The target is urease subunit gamma from Pseudomonadota.

Target sequence: MQLTPREFDKLLVYAMADVALKRKAKGLKLNYPEAVAVISAVALDGARAGKTIEEVTQDASAALTKADVMEGVADLIPMVQIEAVFTDGSRLVTVHTPIQ

Starting antibody Fv, numbered sequentially along each chain: VH: QITLKESGPTLVKPTQTLTLTCTVSGFSISGVTLHWIRQPPGKALEWLGVIVGGIIFLYNAAFMSRLTITKDNSKNQVVLTMNNMDPVDTATYYCARESPYHGGIDYWGQGTLVTVSS VL: DIQMTQSPSSLSASVGDRVTITCKASQDIDDYLAWYQQKPGKAPKLLIYDADSLETGVPDRFSGSGYGTDFTFTISSLQPEDIATYFCQQYINYHRTFGQGTKLEIK

All structures and binding effects described here are computed, not measured.

## Design 1

Heavy isoleucine 55 to threonine, with light asparagine 93 to arginine, is expected to reduce affinity greatly. Heavy Ile55 originally rests against target Lys10 and forms a backbone hydrogen bond with target Glu83, while light Asn93 meets target Tyr32. The variant cannot be placed reliably on the target, and neither substitution can be singled out.

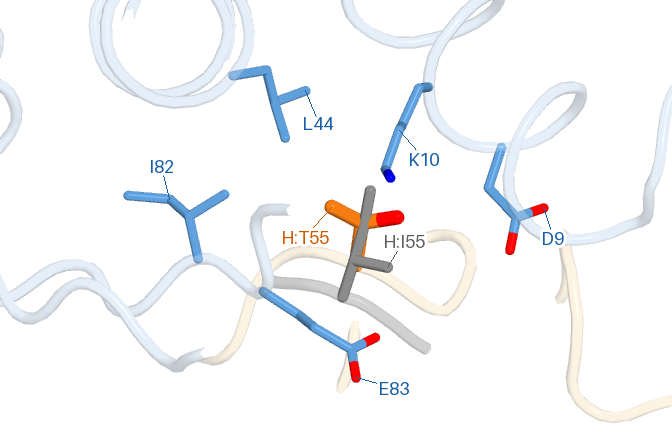
Heavy isoleucine 55 (gray) to threonine (orange), with target residues including Lys10 and Glu83 (blue). Throughout, dashed lines are the polar contacts of just the one model drawn; the text goes by what most predictions agree on, which may be fewer bonds.

## Design 2

Heavy phenylalanine 57 to tyrosine is predicted to be harmless but brings no gain. Both residues lie against target Gln81 and Leu92 and pair with the Gln81 backbone, so the hydroxyl appears to add little. The starting design remains the incumbent.

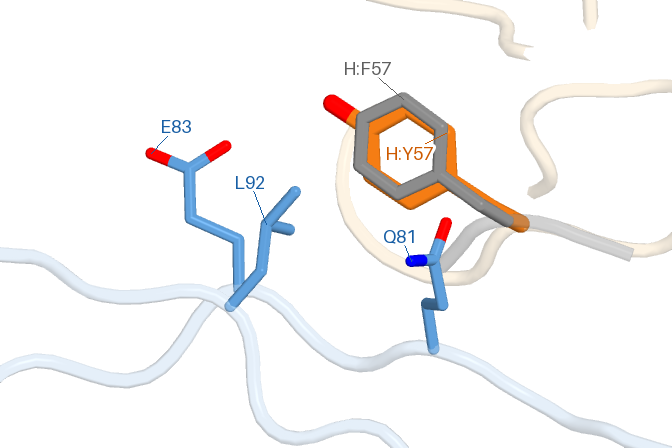
Heavy phenylalanine 57 to tyrosine, with target Gln81, Glu83 and Leu92.

## Design 3

Heavy serine 30 to aspartate leaves predicted affinity about the same and is not kept. The serine only grazes target Pro5, whereas the aspartate forms a salt bridge with target Arg6. Heavy Lys71 now also lies near that arginine, and repulsion between them may offset the new attraction.

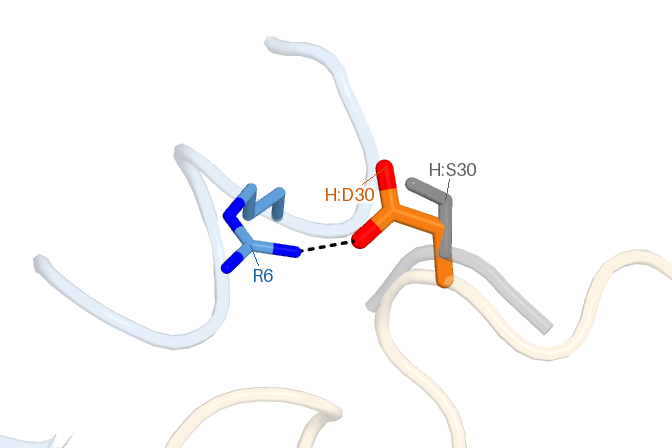
Heavy serine 30 to aspartate, with target Arg6.

## Design 4

With heavy glycine 31 to tryptophan, predicted affinity decreases. This CDR-H1 glycine sits just within reach of target Asp9. There may be no room for an indole, although the modelled complex is too uncertain to confirm this.

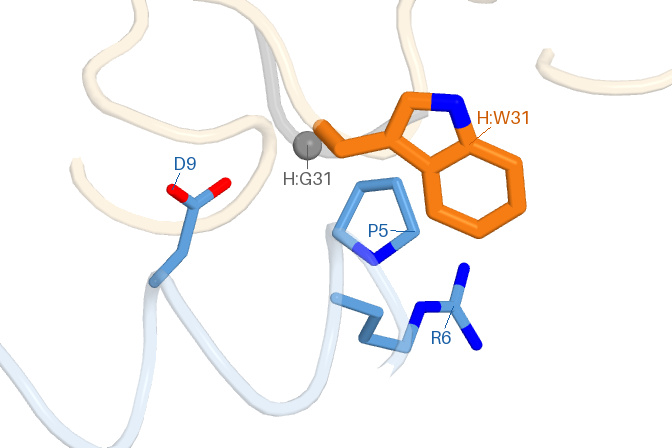
Heavy glycine 31 to tryptophan, with target Pro5, Arg6 and Asp9.

## Design 5

Heavy leucine 58 to aspartate and heavy tyrosine 59 to aspartate are together predicted to be very harmful. In the incumbent, the leucine contacts target Val36 and Val80, and the tyrosine contacts target Met79. No dependable binding mode emerges, plausibly because burying two carboxylates against nonpolar side chains is costly.

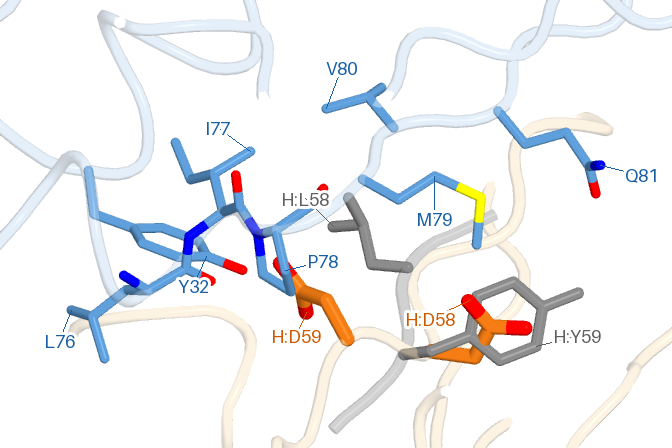
Heavy leucine 58 and tyrosine 59 to aspartate, overlaid on the incumbent's pose, with target Tyr32, Met79, Val80 and neighbors.

## Design 6

Combining heavy isoleucine 55 to proline with heavy phenylalanine 57 to tyrosine is expected to reduce affinity. The original residues bond to the backbone of target Glu83 and Gln81, respectively; the new contacts are uncertain. Since the tyrosine alone is neutral, the likelier cause is proline, which lacks an amide hydrogen and could disrupt this strand-like pairing.

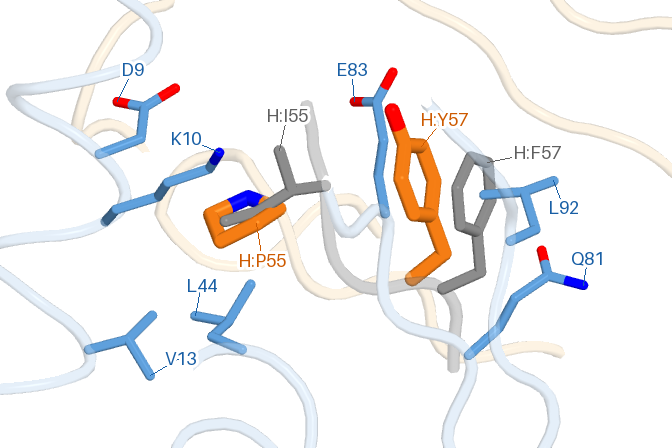
Heavy isoleucine 55 to proline and phenylalanine 57 to tyrosine, with target residues including Lys10, Gln81 and Glu83.

## Design 7

Heavy glycine 31 to leucine is predicted to be harmful. As with tryptophan, replacing the glycine beside target Asp9 yields no trustworthy complex. The two results suggest that this site has little space or needs the backbone freedom of glycine.

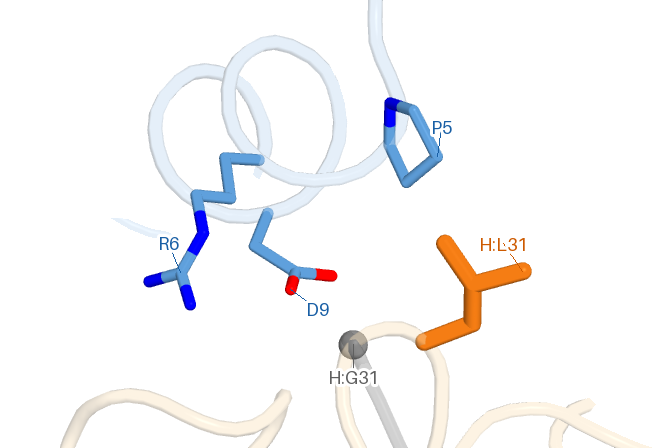
Heavy glycine 31 to leucine, with target Pro5, Arg6 and Asp9.

## Design 8

Heavy glycine 53 to phenylalanine, with light tyrosine 94 to tryptophan, is expected to enhance affinity, and this design becomes the incumbent. Heavy Gly53 hardly reaches target Asp9, whereas the phenylalanine lies against target Leu12 and Met16. Light Trp94 keeps the contact with target Tyr32 and adds target Met16, Pro33 and Val36. Both rings cover more nonpolar helical surface, which probably explains the gain, though this design does not separate their contributions.

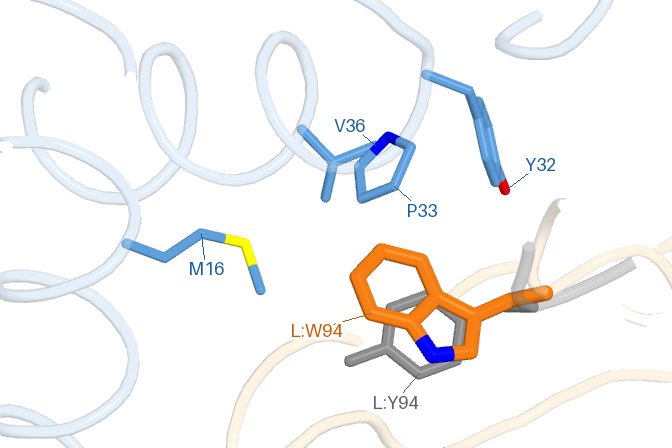
Light tyrosine 94 to tryptophan, with target Met16, Tyr32, Pro33 and Val36.

## Design 9

Predicted affinity is essentially unchanged by heavy serine 30 to asparagine, so serine stays. In this incumbent it hydrogen-bonds to target Asp9 and the backbone of target Pro5. Asparagine merely skims target Pro5, Arg6 and Asp9, suggesting that those bonds contribute little net energy.

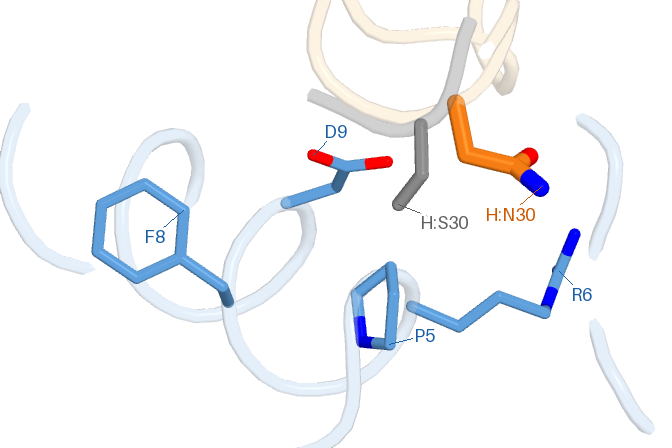
Heavy serine 30 to asparagine, with target Pro5, Arg6, Phe8 and Asp9.

## Design 10

With heavy serine 30 to aspartate and heavy tyrosine 101 to aspartate, predicted affinity increases, and both are carried forward. Heavy Asp30 trades the serine's hydrogen bonds for glancing contact with target Pro5, Arg6 and Asp9. Heavy position 101, in CDR-H3, has no persistent target contact before or after. The contacts do not explain the gain.

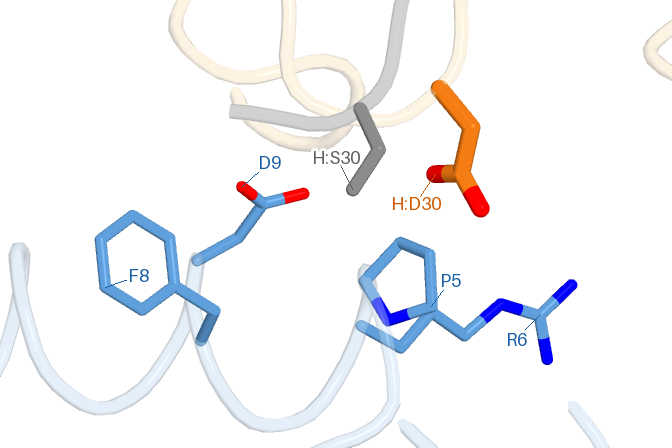
Heavy serine 30 to aspartate, with target Pro5, Arg6, Phe8 and Asp9.

## Design 11

Heavy leucine 58 to tryptophan is expected to reduce affinity sharply. The leucine nestles among target Tyr32, Val36 and Val80, and the variant has no well-defined placement. Tryptophan is also hydrophobic, so excess bulk is the likely problem.

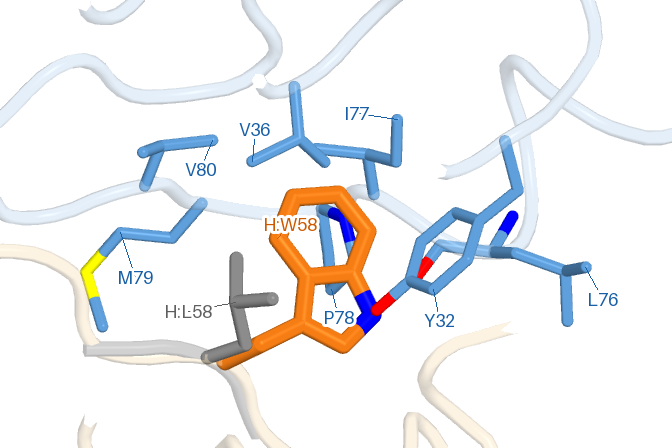
Heavy leucine 58 to tryptophan, overlaid on the incumbent's pose, with target Tyr32, Val36, Val80 and neighbors.

## Design 12

Heavy isoleucine 56 to asparagine is predicted to be severely harmful. The isoleucine contacts target Ser40, and in the starting design also target Val13 and Val36. The new contacts cannot be assigned, but a polar amide probably suits these largely nonpolar surroundings poorly.

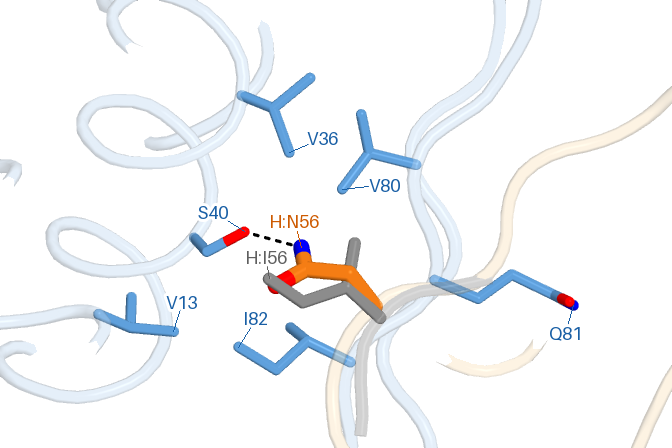
Heavy isoleucine 56 to asparagine, with target residues including Val13, Val36 and Ser40.

## Design 13

On reverting light tryptophan 94 to tyrosine, predicted affinity decreases. Tyrosine retains target Tyr32 and Pro33 but loses target Val36. This isolates a contribution from one substitution of design 8, probably due to the broader reach of the indole, and the tryptophan stays.

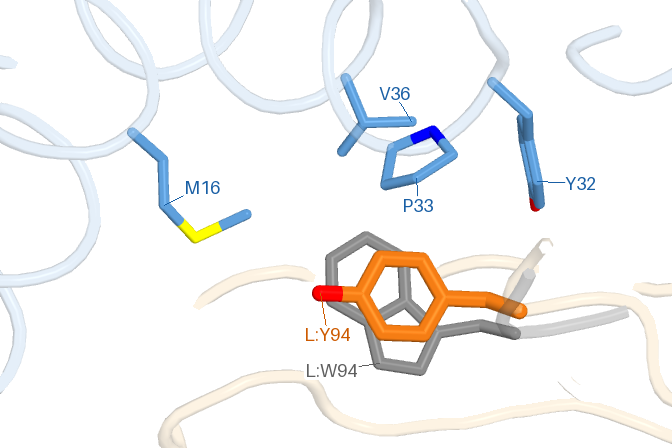
Light tryptophan 94 to tyrosine, with target Met16, Tyr32, Pro33 and Val36.

## Design 14

Returning heavy aspartate 30 to serine is predicted to be neutral, and the incumbent keeps aspartate. Both residues make only marginal contact around target Pro5 and Asp9. Heavy Ile55 gains contacts with target Val13 and Leu44, without evident benefit. The result points to heavy Asp101 as the likely source of the gain in design 10.

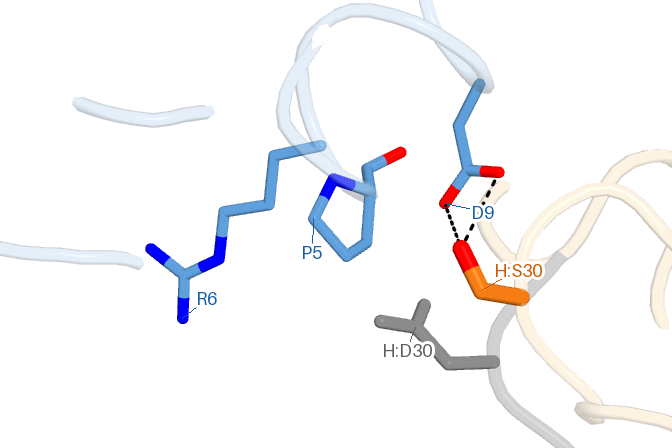
Heavy aspartate 30 to serine, with target Pro5, Arg6 and Asp9.

## Design 15

Heavy valine 32 to threonine is predicted to be helpful and joins the incumbent. Neither residue consistently touches the target, so contacts offer no explanation. Exchanging a methyl for a hydroxyl might act indirectly through the conformation of CDR-H1.

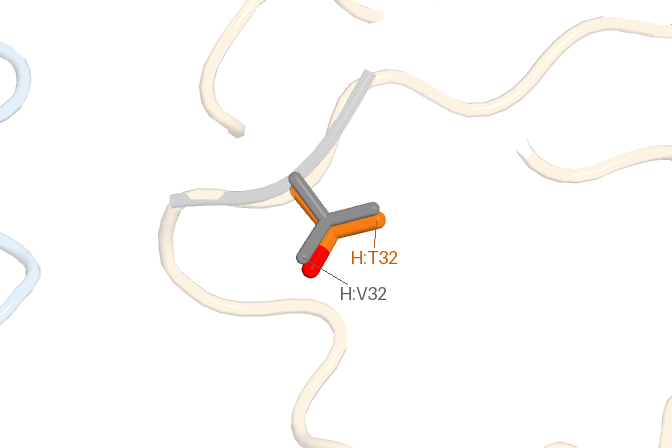
Heavy valine 32 to threonine, with no target residue near enough to show.

## Design 16

With heavy phenylalanine 53 to tyrosine and heavy leucine 58 to valine, predicted affinity decreases steeply. Heavy Tyr53 keeps target Asp9 and Val13 but loses target Leu12. The shorter heavy Val58 loses target Val36 and only brushes target Tyr32 and Val80. Looser nonpolar packing at either site, or both, could be responsible.

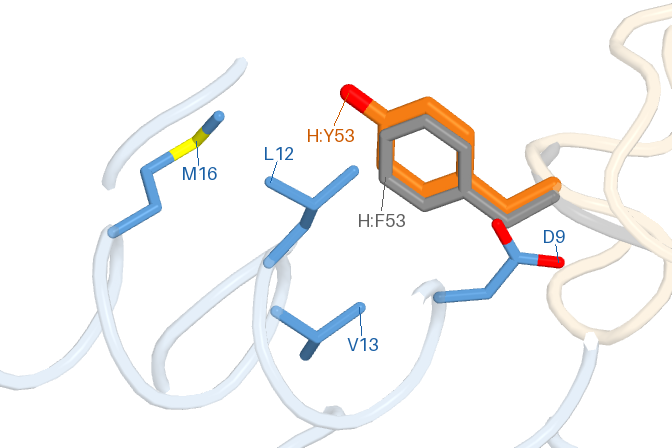
Heavy phenylalanine 53 to tyrosine, with target Asp9, Leu12, Val13 and Met16.

## Design 17

Light tyrosine 91 to histidine is expected to enhance affinity and is adopted. This CDR-L3 position makes no lasting target contact with either side chain. Elsewhere, a salt bridge that the incumbent forms between heavy Asp30 and target Arg6 disappears, so the contacts leave the gain unexplained.

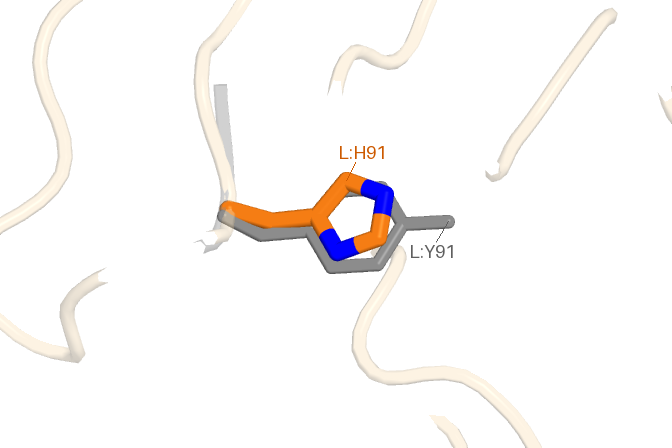
Light tyrosine 91 to histidine, with no target residue near enough to show.

## What the predictions favor

Design 17 is the best overall, with a confidently modelled interface and far higher predicted affinity than the starting design. It carries heavy Asp30, Thr32, Phe53 and Asp101, and light His91 and Trp94.

Final sequence: VH: QITLKESGPTLVKPTQTLTLTCTVSGFSIDGTTLHWIRQPPGKALEWLGVIVFGIIFLYNAAFMSRLTITKDNSKNQVVLTMNNMDPVDTATYYCARESPDHGGIDYWGQGTLVTVSS VL: DIQMTQSPSSLSASVGDRVTITCKASQDIDDYLAWYQQKPGKAPKLLIYDADSLETGVPDRFSGSGYGTDFTFTISSLQPEDIATYFCQQHINWHRTFGQGTKLEIK

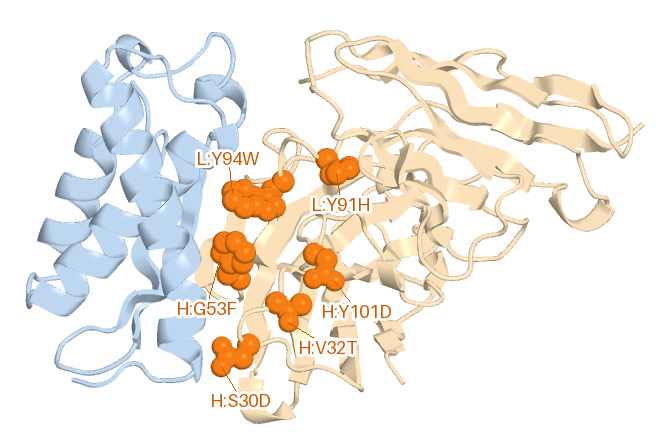
The whole final complex, with the target pale blue, the binder pale orange and side chains that differ from the start as orange spheres.

The predictions favor a CDR-H2 that pairs with the target strand through backbone hydrogen bonds, heavy Ile55 to target Glu83 and heavy Phe57 to target Gln81. Tyrosine serves about as well at heavy 57. Alongside, heavy Tyr59 contacts target Met79 and hydrogen-bonds to target Gln81. In the framework, heavy Ala61 and Met64 together cover target Pro78 and Met79, and heavy Lys71 forms a salt bridge with target Glu83.

Against the helices, they favor well-fitted hydrophobic side chains: phenylalanine at heavy 53 on target Leu12, Val13 and Met16; isoleucine at heavy 56 by target Ser40; leucine at heavy 58 between target Tyr32, Val36 and the strand's Val80; and tryptophan at light 94 over target Tyr32, Pro33 and Val36. Light Asn93 and His95 also flank target Tyr32. Heavy 30 accepts serine, asparagine or aspartate. Heavy Thr32, light His91 and probably heavy Asp101 are favored without direct contact.

The predictions disfavor bulk at heavy 31, a polar amide at heavy 56 and tryptophan at heavy 58. On evidence from paired substitutions only, they also argue against proline at heavy 55, aspartates at heavy 58 and 59, and heavy Tyr53 combined with heavy Val58.